The starting design is a 68-residue minibinder that lays one strand alongside a strand of its target, with helices resting on either side. The target is an AB hydrolase-1 domain-containing protein from unclassified Mesotoga, possibly just one domain of it.

Starting design: PARSRRLVRVPYPDGSSEEIEFVEYSRRDLPRLPLPELRGRVYTVDVERAEDLIAVIMERQLEALRRQ

Target: MKNSVLAVIALLSTSLFAQDVPELYSAPVKKVQVGEIEMAYKVFGKGSPLLMIAGYGSPLESWDPYVVSALSKEFTVIVFDNRGIGRSTTSNATPSIELFAKGAADLVRTIGFEKVSVMG

Every structure and outcome here is a prediction, and none rests on a binding measurement.

The binder's Y43, V45 and V47 form backbone hydrogen bonds with the target's V118, V116 and E114. The long helix that follows sets the binder's I54, I57 and M58 against a nonpolar surface around target I53 and A101, while the earlier helices reach target D64, V67 and E74. This design begins as the current lead, to which each step's substitutions are applied.

Step 1 combines L35->H, I54->T and L62->E. In the lead, L35 rests against target E74, I54 against target L51, I53, A101, A104 and A105, and L62 against target Y56. The variant is a poorer predicted binder. Its pose moves, leaving H35 without a steady partner, T54 on target A101 and K102, and E62 on target I97. Lost hydrophobic packing is the likely cost, though no single substitution can be blamed.

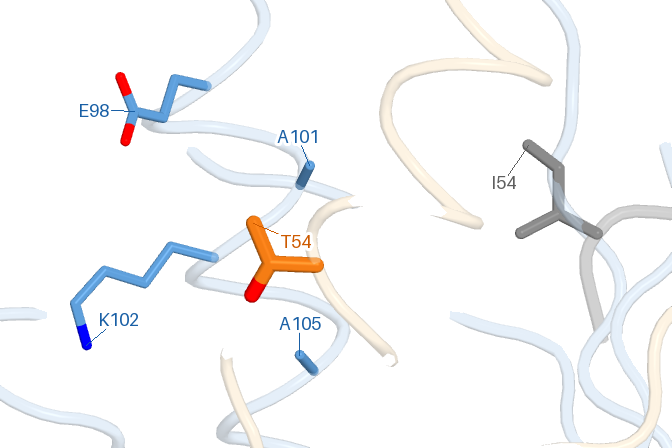
I54->T near target E98, A101, K102 and A105, with the old binder overlaid on the new pose, the old side chain gray, the new one orange and target residues blue. Only one of the repeated predictions is pictured each time, with dashes for its possible hydrogen bonds; the text counts only contacts that most of the models share.

Step 2 makes R39->A, R41->T and I57->Q. R39 forms a salt bridge with target E74, R41 grazes target V118 and M119, and I57 sits on target I53 and V118. This design comes out behind in the prediction. Neither A39 nor T41 holds a contact, and Q57 meets target I53 and G120. Losing the salt bridge may hurt, as may placing an amide on a nonpolar surface.

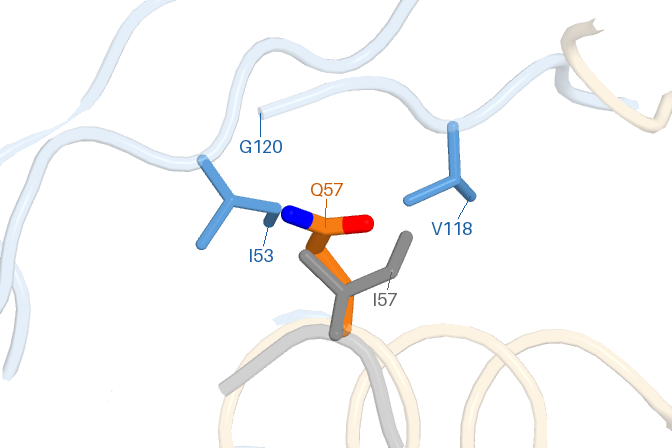
I57->Q beside target I53, V118 and G120.

Step 3 is L38->W, enlarging a leucine that lies against target V67. The prediction is about level, so the lead stays. W38 reaches target W63, M119 and G120, and the binder's N-terminal stretch gains contacts, but its P31 and L35 lose theirs. The gains and losses may cancel.

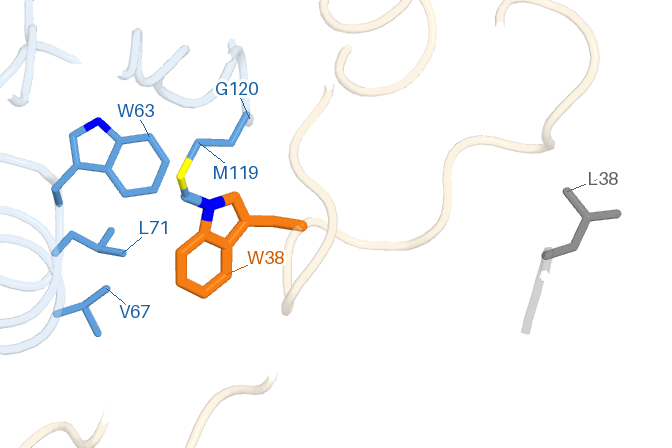
L38->W among target W63, V67, L71, M119 and G120, with the old binder overlaid on the new pose.

Step 4 brings R41->K, T44->R and A50->K. R41 skims target V118 and M119, T44 hydrogen-bonds to target S117, and A50 just reaches target A105 and V116. The variant underperforms badly in silico. No reliable pose emerges, so there are no new contacts to read. Long, charged side chains may fit poorly where small ones sat near the paired strands.

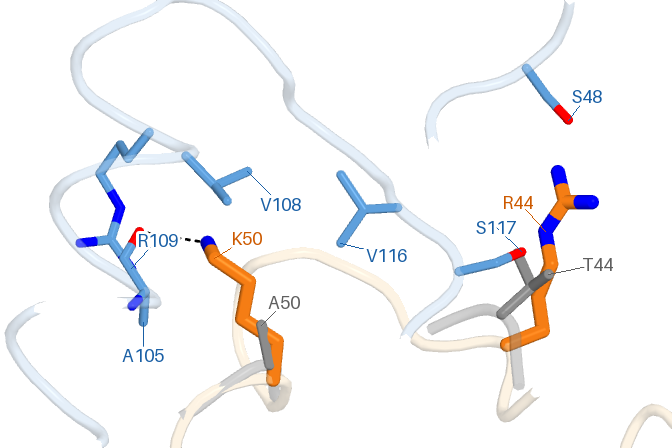
A50->K and T44->R with target A105, V108, R109, V116 and S117.

Step 5, V45->A, trims a residue whose backbone bonds to target V116. The design ties with the current lead in silico and is not kept. A45 retains the bond, although the binder settles differently. Strand pairing uses main-chain atoms, which probably explains why a smaller side chain is tolerated.

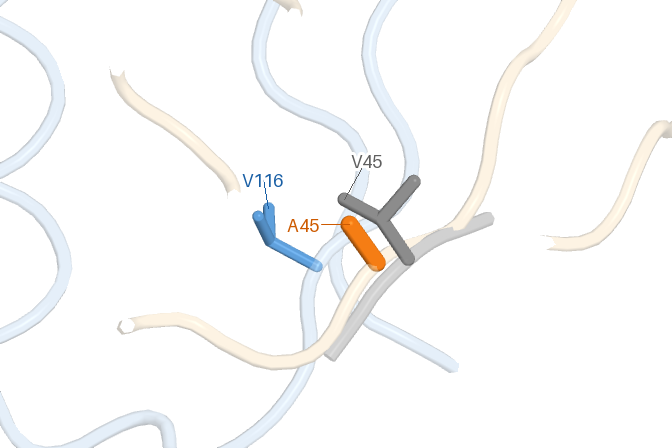
V45->A opposite target V116.

Step 6 joins P31->I, Y43->L and V47->I. P31 touches target D64 and V67, Y43 pairs with target V118, and V47 contacts target R109 and E114. The result is a poorer predicted binder. All those contacts survive and I47 adds target V108, while the binder's V42 loses target M119. These small differences do not clearly explain the decline.

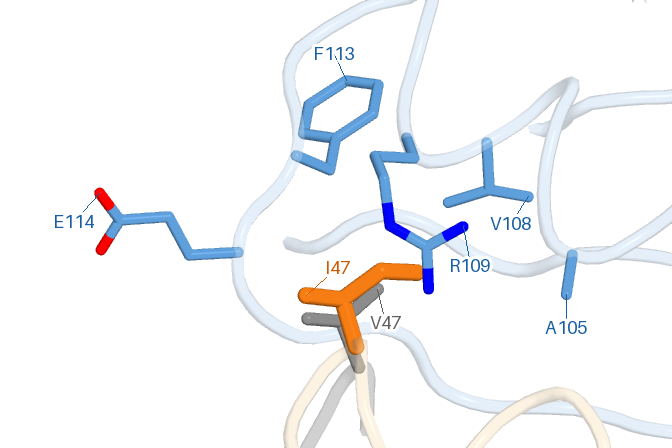
V47->I near target V108, R109, F113 and E114.

Step 7 tries V42->K, V47->K and I54->L. V42 nestles among target L50, F75, S117 and M119, V47 lies by target R109 and E114, and I54 spans the target patch that includes L51 and A105. The variant comes out far behind in the prediction and cannot be placed with confidence. Burying a lysine at binder position 42 is a plausible cause, but the other substitutions may contribute.

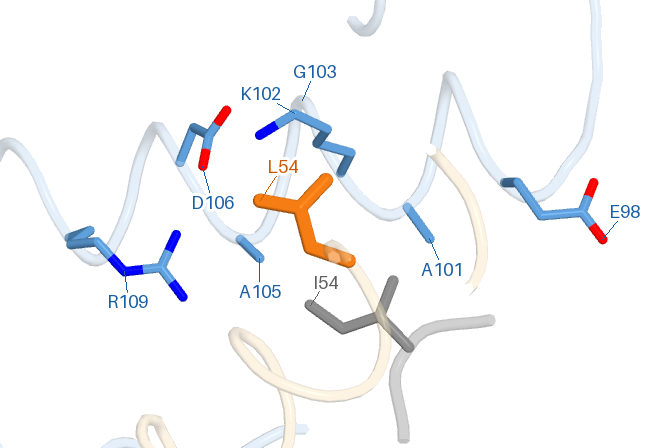
I54->L near target A101, K102 and A105, with the variant overlaid on the earlier design's pose.

Step 8 makes L30->M, R41->K and A50->V. L30 leans on target V67, while R41 only brushes target V118 and M119, as A50 does target A105 and V116. Predicted binding is essentially unchanged, and the lead stands. In a shifted pose, V50 settles against target A105 and V116, but M30 and K41 have no lasting contact. Since R41->K is tolerated here, the trouble in step 4 more likely came from T44->R or A50->K.

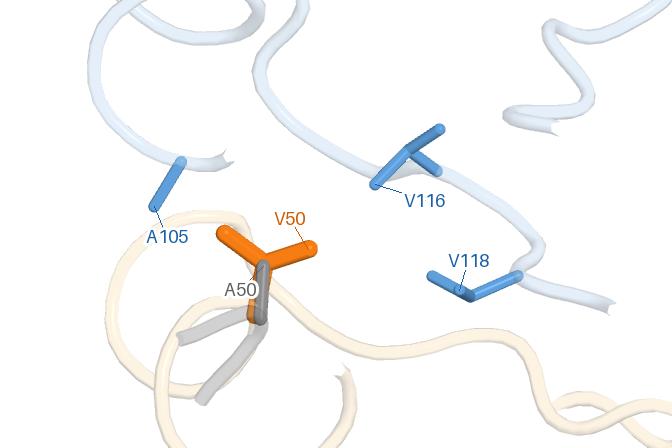
A50->V beside target A105, V116 and V118.

Step 9, M58->F, replaces a methionine lying on target I53, F100 and A101. The variant draws level in the prediction and is set aside. F58 keeps those partners and adds target I97, while the binder's P31 and L35 lose contact. This patch seems to accept either large nonpolar side chain.

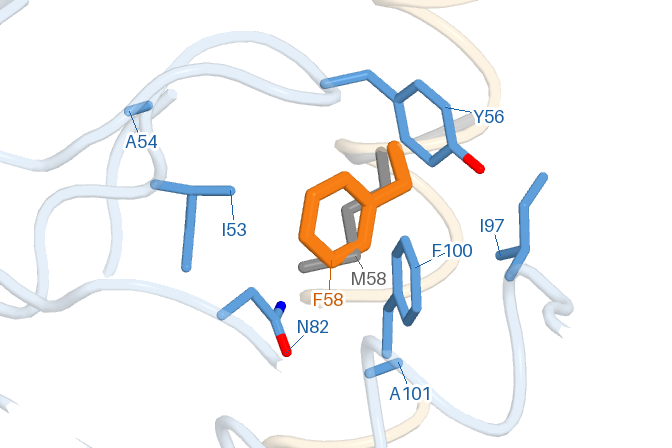
M58->F among target I53, I97, F100 and A101.

Step 10 is R41->L, at the arginine that grazes target V118 and M119. It outperforms the starting design by a wide margin in silico and becomes the current lead. L41 packs against target M119. Elsewhere, the binder's Y25 and R27 gain hydrogen bonds to target G120 and S62, respectively, and its I57 reaches target G120. Leucine probably suits the greasy methionine side chain, whereas the more polar threonine and lysine found no steady contact here.

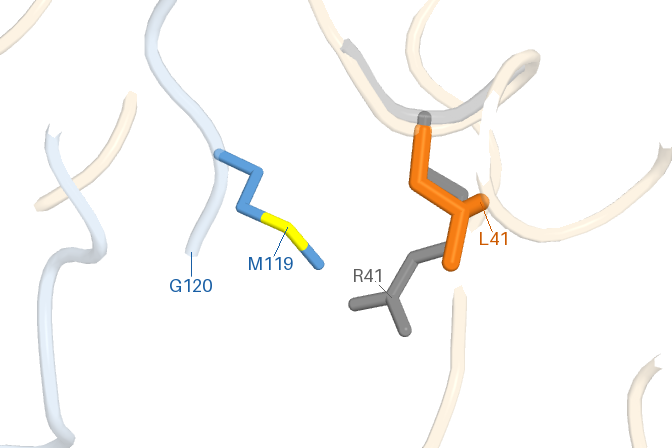
R41->L next to target M119 and G120.

Step 11, made with L41 in place, is E59->R. The glutamate rests on target I97, near target E98. The variant is neither a better nor a poorer predicted binder, and is not kept. R59 holds target I97 and forms a salt bridge with target E98. Exposed charge pairs compete with water, which may be why this one adds little.

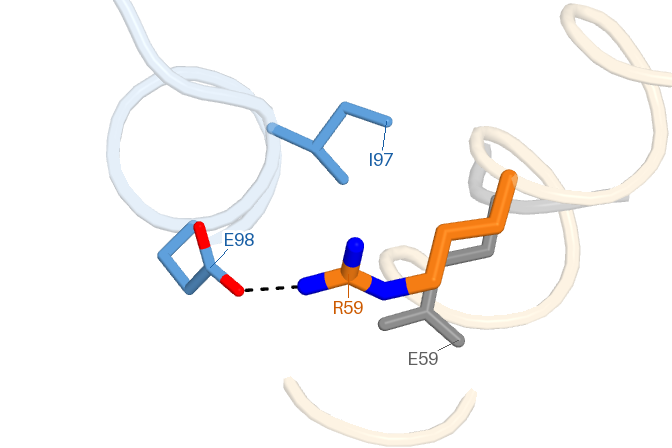
E59->R beside target I97 and E98.

Step 12 combines Y25->S, R27->W and A55->V. Y25 bonds to the backbone of target G120, R27 bonds to target S62 and touches target W63, and A55 lies just within reach of target I97 and A101. The design underperforms in silico. S25 has no stable partner, W27 moves to target A54, G55 and S58, and V55 presses on target I97 and A101. The added packing may not repay the lost hydrogen bonds.

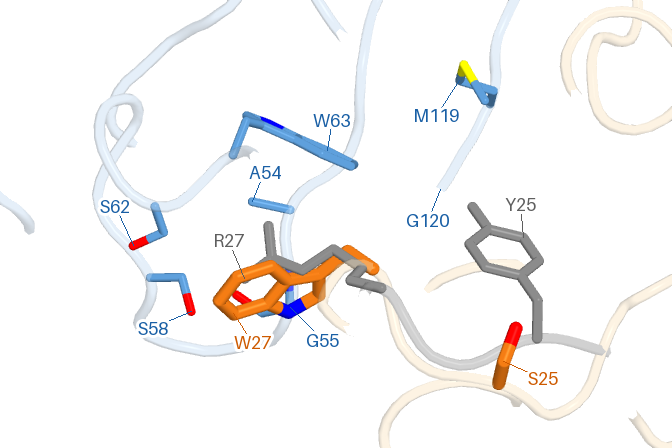
R27->W and Y25->S with target A54, G55, S58, S62, W63 and G120.

Step 13 introduces R39->K, Y43->R and V47->E. R39 pairs with the charge of target E74, while Y43 and V47 make backbone bonds to target V118 and E114. This is a much poorer predicted binder. Yet those interactions persist, and E47 even gains a salt bridge with target R109, although the binder's Y25 loses its hydrogen bond. The contacts explain little, but new charges at the ends of the binder's strand may be costly to shield from water.

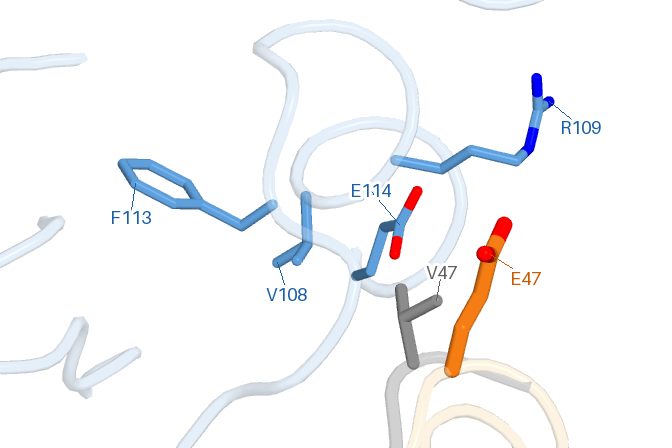
V47->E near target V108, R109, F113 and E114.

Step 14 applies T44->V, L53->K and Q61->M. T44 bonds to target S117, L53 covers target V118, and Q61 bonds to the backbone of target I53 while touching target G120. The variant comes out far behind in the prediction, with no dependable pose. Valine and methionine cannot replace those side-chain hydrogen bonds, and lysine brings charge to a nonpolar contact, so any of them could be responsible.

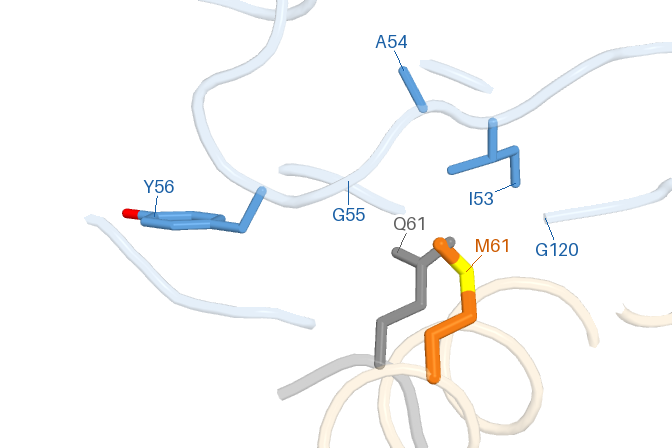
Q61->M with target I53, A54, G55, Y56 and G120.

Step 15, L30->W, enlarges a leucine that now touches target W63 and V67. It matches the current lead in silico without replacing it. W30 also reaches target M119 and G120, but the binder's Y25 loses its bond to G120, and its R27 switches from target S62 to target A54. The larger ring appears to trade one interaction for another.

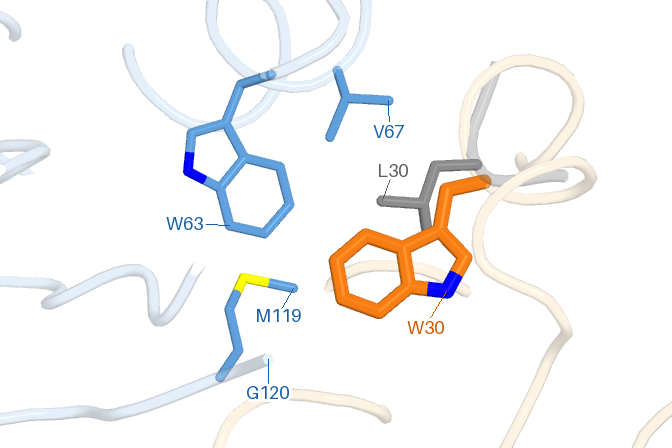
L30->W among target W63, V67, M119 and G120.

Step 16 makes D46->R, I57->T and Q61->Y. D46 forms a salt bridge with target K115, I57 lies on target I53, V118 and G120, and Q61 bonds to the backbone of target I53. The design underperforms heavily in silico. The binder shifts, R46 merely touches target K115, T57 keeps only target I53, and Y61 rests on target Y56 without the hydrogen bond. Charge repulsion, thinner packing and the missing bond could all contribute.

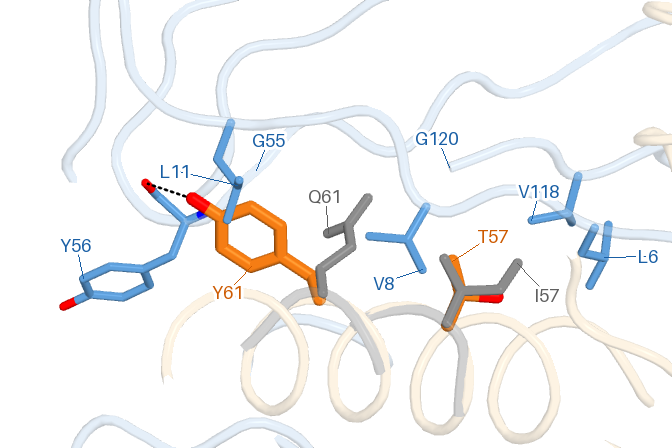
Q61->Y and I57->T near target G55, Y56, V118 and G120, with the old binder overlaid on the new pose.

Step 17 brings V47->I, D52->S and A55->N. V47 touches target E114 and bonds to its backbone, D52 has no steady partner, and A55 skims target I97 and A101. The variant comes out ahead in the prediction, and all three substitutions join L41 in the current lead. I47 adds target V108 and R109, N55 meets target A101, and S52 stays off the interface. Fuller packing may help, but V47->I was also part of the decline in step 6, so it cannot take the credit alone.

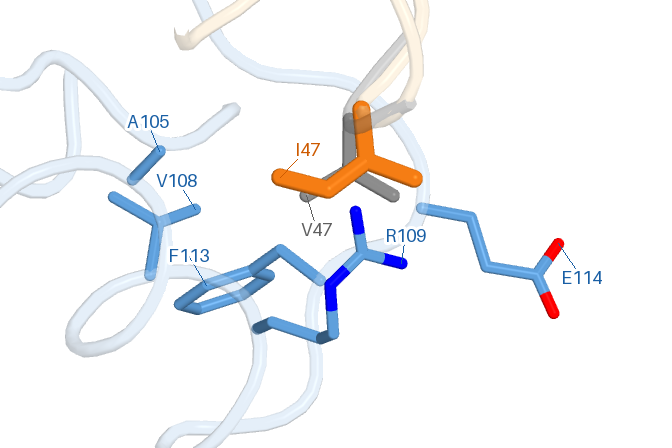
V47->I with target A105, V108, R109, F113 and E114.

Step 18 combines P31->A, V42->T and I57->V. P31 contacts target D64 and V67, V42 sits among target L50, F75, S117 and M119, and I57 covers target I53, V118 and G120. The result is a better predicted binder and becomes the current lead. Each new residue touches less: A31 keeps target D64, T42 keeps target L50 and M119, and V57 keeps target I53 and G120. However, the binder's L30 and L38 gain target M119 and V67, respectively, and its L33 backbone bonds to target Y66. Together the substitutions may let the neighbouring helices settle more closely.

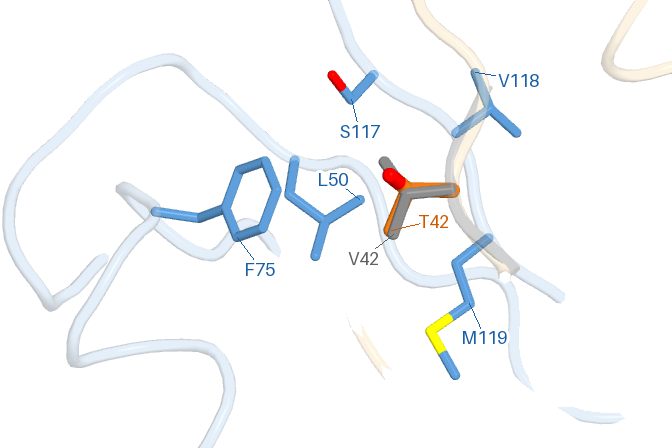
V42->T among target L50, F75, S117, V118 and M119.

The best design overall carries P31->A, R41->L, V42->T, V47->I, D52->S, A55->N and I57->V. It is a far better predicted binder than the start, and its interface is modelled with confidence.

Final design: PARSRRLVRVPYPDGSSEEIEFVEYSRRDLARLPLPELRGLTYTVDIERAESLINVVMERQLEALRRQ

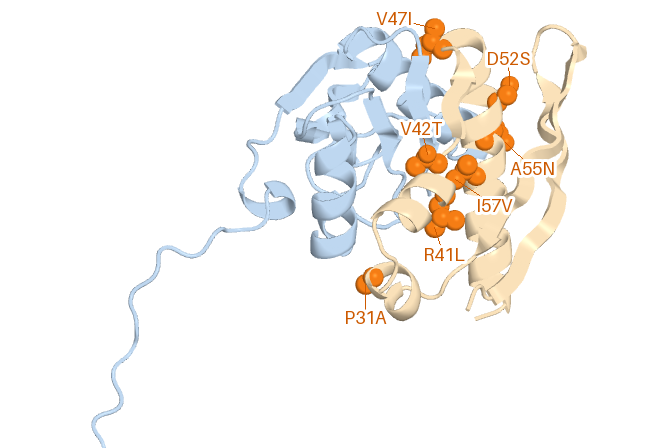
The whole final complex, with the target pale blue, the binder pale orange and the side chains that differ from the start as orange spheres.

The predictions favor a binder whose positions 43 to 47 pair with the target's backbone from E114 to V118, with nonpolar packing on both sides. The clearest single preference is leucine at binder position 41, against target M119. On that side, the binder's L30, L35 and L38 cover the target surface around V67 and L71, and position 42 suits a small branched residue, valine or threonine. On the other side, the favored design has nonpolar residues at 47, 53, 54 and 57, and position 58 accepts methionine or phenylalanine. It also keeps its polar links: binder R39 to target E74, T44 to target S117, D46 to target K115, and Q61 to the target backbone around I53. These were only changed in combination, so their individual worth is uncertain.

Larger aromatic residues at binder positions 30 or 38, or an extra salt bridge from position 59, bring no predicted gain. The predictions disfavor combinations that make positions 54 or 57 polar, and most strongly those that remove the hydrogen bonds of T44 or Q61 or put new charges in and around the paired strand.